The starting design is a 92-residue minibinder against small nuclear ribonucleoprotein G from Ustilaginomycotina. Every structure here is modeled, and every verdict on binding is a prediction computed from that model, not a measurement.

Target: MAKVSQPELKRFLDKRIAVNIQGGRKIQGTLRGFDMFLNLVVDEAIEQVHPEAGNPNVWQDGDRCGTVVVRGNSVTSLEALENVKTR

Starting design: SESRAERVLRRFRRLMVRILRRNPDAVLRLSPREARRLLALRRYVMENFSPEEIRRLLREVLEAVGDEDAVRAIFFVDGTPPGEDEEAVIDQ

Predicted structure:
């Protein structure tokens, strides 16, 4: 599932982004690349966690994942963190 | 003796299989070295191999891993790793 077209995704290159992933996962990092299937290369990625069980609107930094490839078919949404709303 | 192109193809196939076998879920974690090599080797392969050769490569990786979506993800993603000298990485 893709939420952003290639022209819009290109403007996020080299910017910090948040990627929401199926199953309630969220990763933040720097977008370094993508393809036509919206698979992503994300650098300095940090997986987000909920500090309190049962509160889906509160996130904080968890595992540092380094460089990751996020499979496009698992992405539910993507947003820029530079000029962004904190969740 | 193995040509440079044959060596690159073998190294790219082995790298893809290694990464994919280690990463069975939606987020494929790469070491800094793996990220540089993956993107540099991919670019070389796209510029220097026929579509038929690339399809054969991908079929071989798929046979080793069994996850077509993951093979597509790791092969088709493109990017420029920070601080990379692509020619040096390709010739390693």
């Amino acid at each position: 599932m893709a939420k952003v077209s290639q022209p819009e995704l290109k403007r996020f290159l080299d910017k910090r982004i948040a990627v929401n992933i199926q199953g309630g996962r969220k990763i933040q990092g720097t977008l370094r690349g993508f393809d036509m299937f919206l698979n992503l290369v994300v650098d300095e990625a940090i997986e987000q966690v909920h500090p309190e069980a049962g509160n889906p609107n509160v996130w904080q930094d968890g595992d540092r994942c380094g460089t990751v490839v996020v499979r496009g078919n698992s992405v539910t949404s993507l947003e820029a963190l530079e000029n962004v709303k904190t969740r | 003796s193995e040509s440079r192109a044959e060596r690159v193809l073998r190294r790219f196939r082995r790298l893809m299989v290694r990464i994919l076998r280690r990463n069975p879920d939606a987020v494929l974690r790469l070491s800094p070295r793996e990220a540089r090599r993956l993107l540099a080797l991919r670019r070389y392969v796209m510029e220097n191999f026929s579509p038929e050769e690339i399809r054969r490569l991908l079929r071989e990786v798929l046979e080793a891993v069994g996850d077509e979506d993951a093979v597509r993800a790791i092969f088709f993603v493109d990017g420029t790793p920070p601080g990379e000298d692509e020619e040096a990485v390709i010739d390693q």

The binder's short strand and flanking loops run alongside a target strand, with A26, L28 and L30 making backbone hydrogen bonds to target R71, V69 and T67. The binder's fourth helix rests against target F34, F37 and N39 through V41. Binder D25, R29 and D67 form salt bridges with target R25, D63 and R71. This is the initial working design, and each mutant is made from and compared with the working design of the moment.

## L28A and A35G

Binder L28 lies against target V69, and A35, in the second helix, against target T67. What happens when L28A and A35G shorten both?

Predicted binding is reduced. The mutant has no reliable pose, but lost packing or a helix loosened by glycine could be responsible.

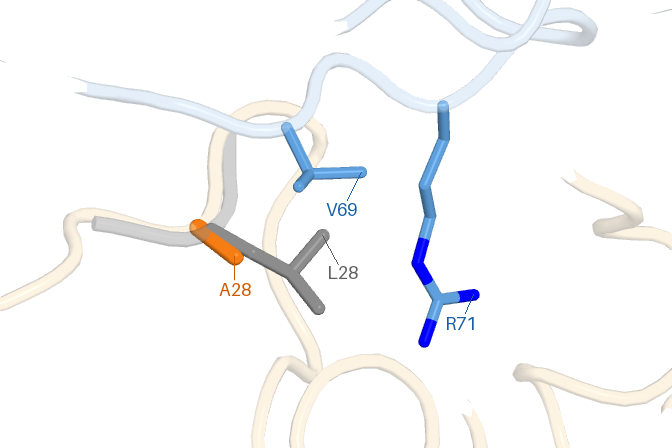
L28A beside target V69 and R71, with the old side chain gray, the new one orange and target residues blue. In every panel, a dashed line is a polar contact in that particular model; the text goes by what most predictions agree on, which may be fewer bonds.

## D67N

Binder D67 reaches from a loop to form a salt bridge with target R71. How does the neutral D67N compare?

It is predicted to bind worse. Its placement is uncertain, but asparagine is about the size of aspartate, which points to the lost charge.

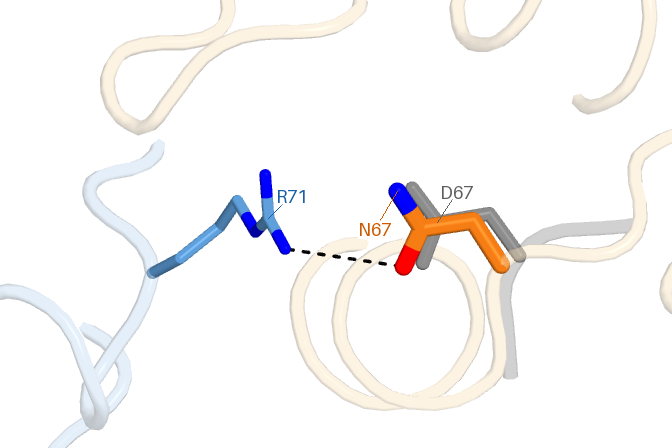
D67N beside target R71.

## L30I

Just past the binder strand, L30 touches target T67 and V69. What does L30I do?

It reduces predicted binding. The new contacts cannot be assigned, though branching nearer the backbone may disturb the pairing with target T67.

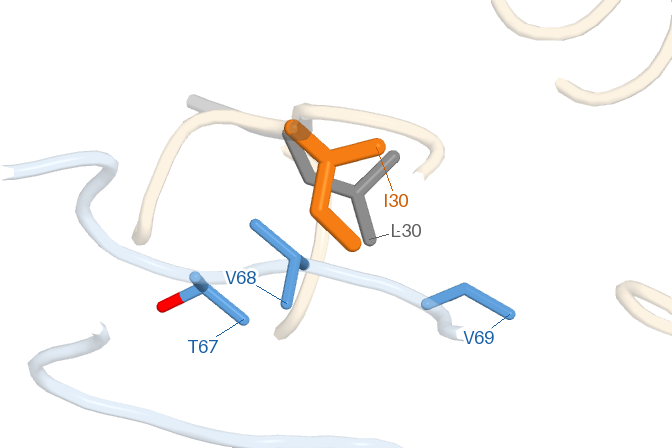
L30I with target T67, V68 and V69.

## R29K and R72F

On the binder strand, R29 pairs with target D63 and touches C65, while binder R72, in the fourth helix, leans on target F37. How do R29K and R72F fare?

The mutant is predicted to bind worse, and its pose is unresolved. Lysine's shorter reach might weaken the salt bridge, but either mutation could be the cause.

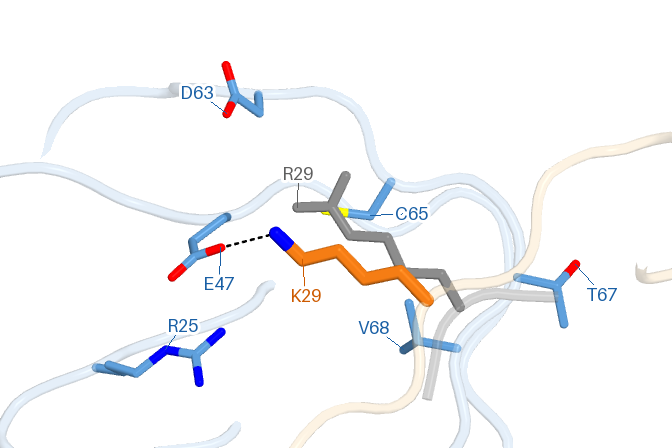
R29K with target residues including E47, D63 and C65.

## L28R and L30I

Binder L28 and L30 both contact target V69. What follows from combining L28R with L30I?

Predicted binding is greatly reduced, and no dependable pose emerges. Since L30I alone costs less, arginine probably adds harm by putting a charge against nonpolar target V69.

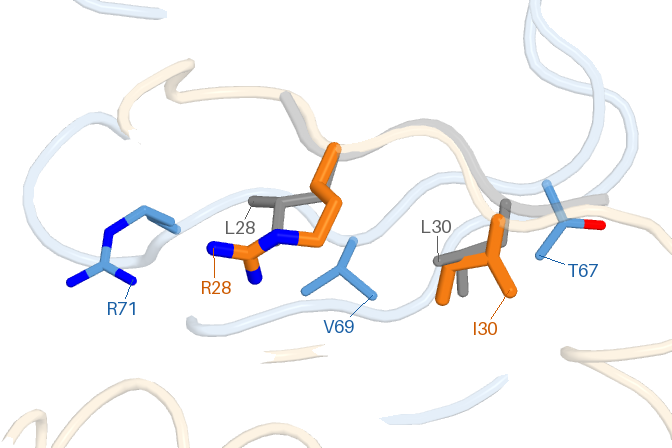
L28R and L30I with target T67, V69 and R71.

## A26I, L30A and A70S

Binder A26 and L30 bond to the target backbone at either end of the strand, while helical A70 only grazes target R71. What comes of A26I, L30A and A70S?

Together they reduce predicted binding. Without a trustworthy pose, the loss of leucine's packing is only one possible explanation.

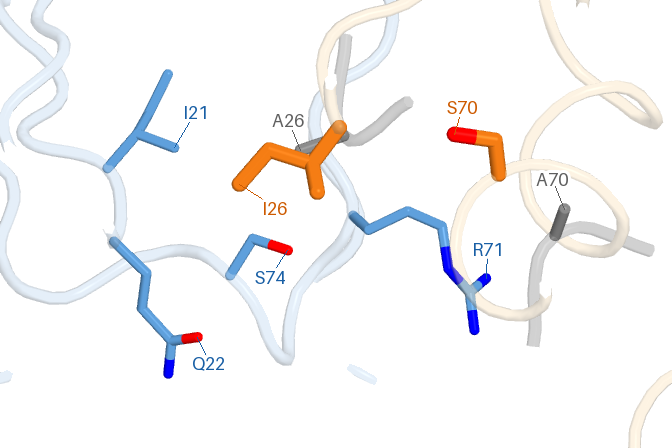
A26I and A70S with target I21, Q22, R71 and S74.

## L28A and R72V

Binder L28 covers target V69, and binder R72 meets target F37. How does a mutant with L28A and R72V compare?

It is predicted to bind worse. Both side chains shrink and may bury less surface, though the pose is too uncertain to confirm this.

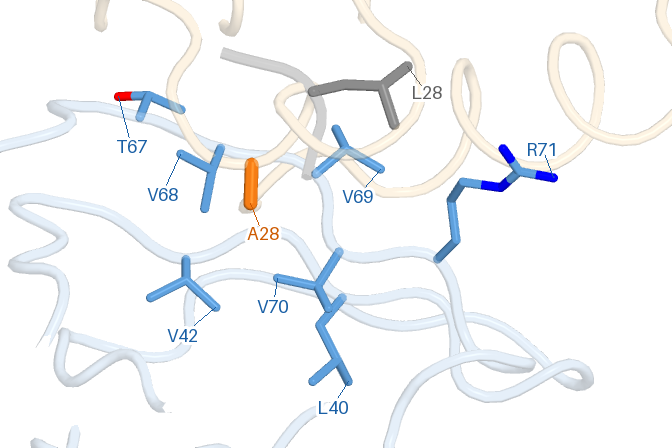
L28A laid onto the earlier design's pose, near target L40, V42 and T67 through R71.

## L41Y, D78F and I90L

Binder loop residue D78 makes a backbone hydrogen bond with target F34, while the binder's helical L41 and I90 have no consistent target contact. What do L41Y, D78F and I90L bring?

Predicted binding is improved, and this mutant becomes the working design. F78 settles against target V41, T67 and V69, while the other two positions still lack regular contacts. Replacing a charge with an aromatic ring on this largely nonpolar patch is the likeliest reason, although D78F is not tested alone.

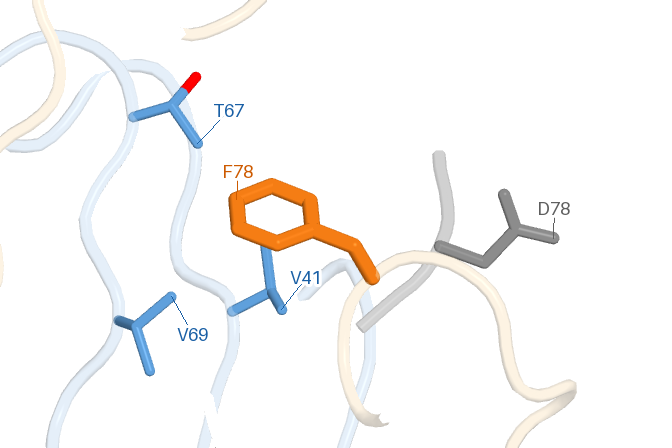
D78F with target V41, T67 and V69, the old binder laid onto the new pose.

## L39K

L39, in the binder's second helix, makes no lasting contact with the target. What is the effect of L39K?

The mutant is predicted to bind far better and becomes the working design. K39 makes no lasting contact either, so the contacts do not explain the gain.

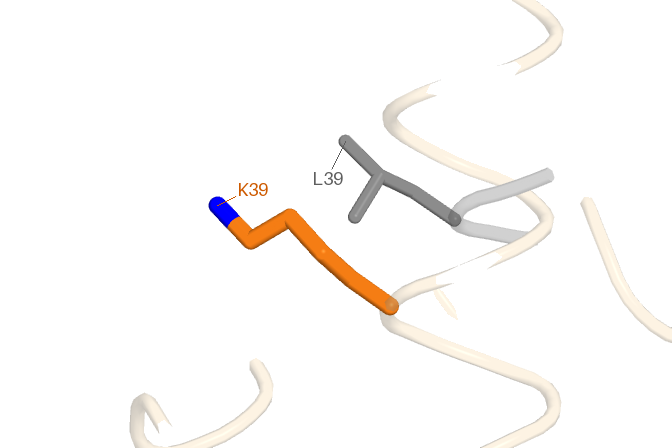
L39K, with no target residue close enough to draw.

## R55E

R55, in the binder's third helix, also lacks a regular target partner. What happens when R55E reverses its charge?

Predicted binding is sharply reduced, so R55 stays. E55 has no regular partner either; the cause might lie in the binder's fold or overall charge.

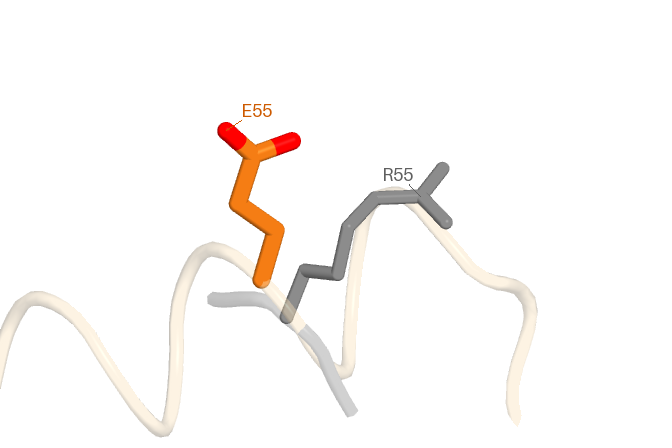
R55E, with no target residue within drawing range.

## A35V and R37L

In the binder's second helix, A35 now only brushes target T67, and R37 has no consistent target contact. How do A35V and R37L fare?

They improve predicted binding, and both join the working design. V35 rests against target T67, while L37 gains no contact. Valine plausibly fills a small gap, but R37L may contribute indirectly.

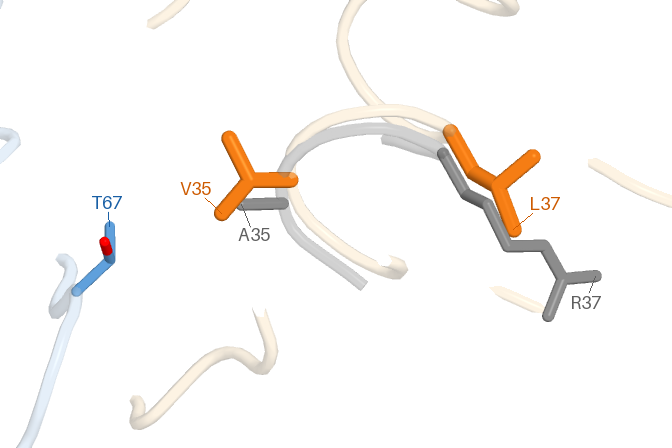
A35V and R37L with target T67.

## V77G

V77, in the binder's fourth helix, nestles among target F34, N39, L40, V41 and V69. What does V77G do?

The mutant is predicted to bind far worse. G77 makes a backbone hydrogen bond with target F34, but valine's packing disappears, as does a contact between binder L28 and target R71. The pocket apparently needs filling.

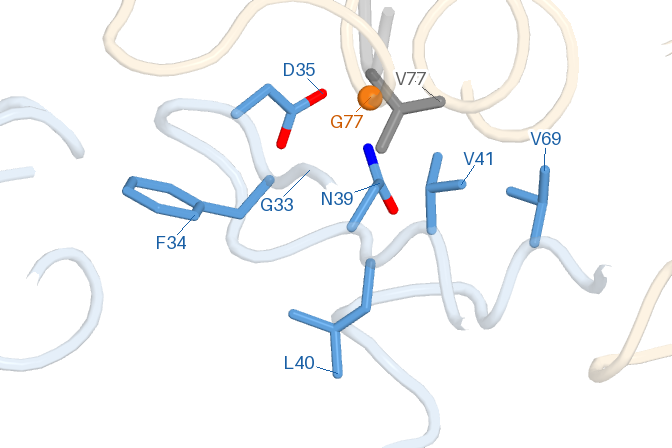
V77G among target residues including F34, N39, L40, V41 and V69.

## V27I, D67N and V77L

Binder strand residue V27 touches target R25, I27 and V68, binder D67 pairs with target R71, and V77 occupies the pocket. What results from V27I, D67N and V77L?

Predicted binding is greatly reduced. The new isoleucine trades target I27 for I21, N67 keeps only a hydrogen bond to target R71, and L77 trades target V69 for D35. Binder L28 also loses target R71. The missing salt bridge and altered pocket fit may both contribute.

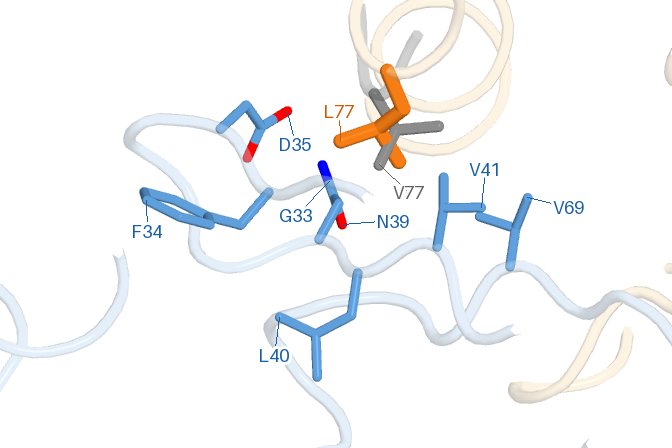
V77L with target residues including F34, D35, V41 and V69.

## R29I, A70E and R72M

Binder R29 now forms salt bridges with target E47 and D63, while binder A70 skims target R71 and binder R72 meets target F37. How do R29I, A70E and R72M compare?

This combination is predicted to bind worse. I29 touches target C65 and V68 but forms no salt bridges, and M72 stays against target F37. Binder E70 and D69 both gain salt bridges to target R71, which seemingly cannot offset those lost at position 29.

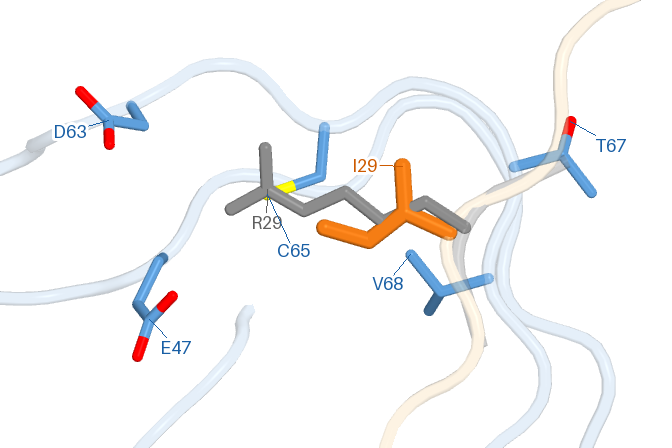
R29I with target E47, D63, C65, T67 and V68.

## R72K and V77N

With binder R72 on target F37 and V77 in the pocket, what do R72K and V77N change?

Predicted binding is reduced. K72 still touches target F37. N77 hydrogen-bonds to the backbone of target F34 and N39 but loses L40 and V69, suggesting that polar bonds only partly replace valine's packing.

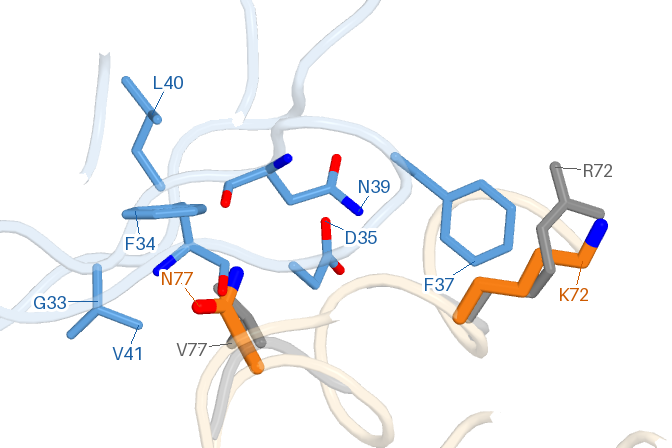
V77N and R72K with target residues including F34, F37 and N39.

## V35H and V77M

Binder V35 sits against target T67, and V77 spans the pocket from target F34 to V69. What happens when V35H and V77M enlarge both?

The mutant is predicted to bind far worse. H35 keeps its contact with target T67 and adds a hydrogen bond, but M77 retains only target V41 and V69. Poor pocket fit is the likelier cause, though histidine may share the blame.

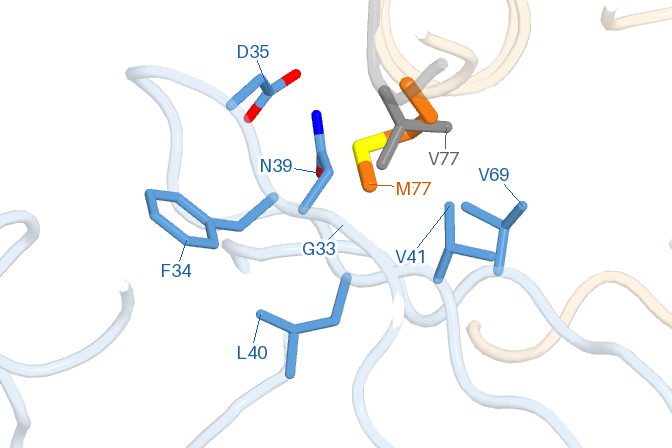
V77M with target residues including F34, N39, V41 and V69.

## What the predictions favor

The best design carries A35V, R37L, L39K, L41Y, D78F and I90L, and is predicted to bind far better than the start.

Final design: SESRAERVLRRFRRLMVRILRRNPDAVLRLSPREVRLLKAYRRYVMENFSPEEIRRLLREVLEAVGDEDAVRAIFFVFGTPPGEDEEAVLDQ

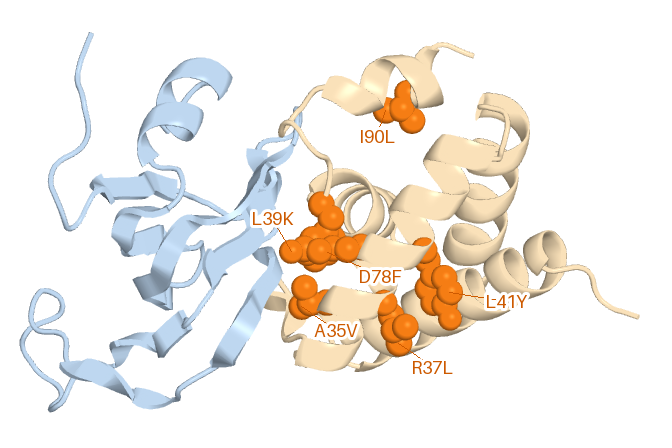
The final complex, with the target pale blue, the binder pale orange and side chains that differ from the start as orange spheres.

The predictions favor a binder strand paired with target T67 through R71, with leucines at binder positions 28 and 30. Around it they favor complementary charges: binder R29 facing target E47 and D63, and binder D67 facing target R71.

Nonpolar packing carries much of the remaining modeled interface. Compact V77 fills the pocket, aromatic F78 covers target V41 and V69, and V35 meets target T67. In the final model, binder P82 and L90 also reach target F34 and F37. Binder K39 and R55 are favored too, for reasons the contacts do not reveal.

Although many mutations are tested only in combination, the predictions argue against shrinking or charging L28, reshaping L30, removing the salt bridges, making position 55 acidic, or replacing V77 with anything smaller, longer or more polar.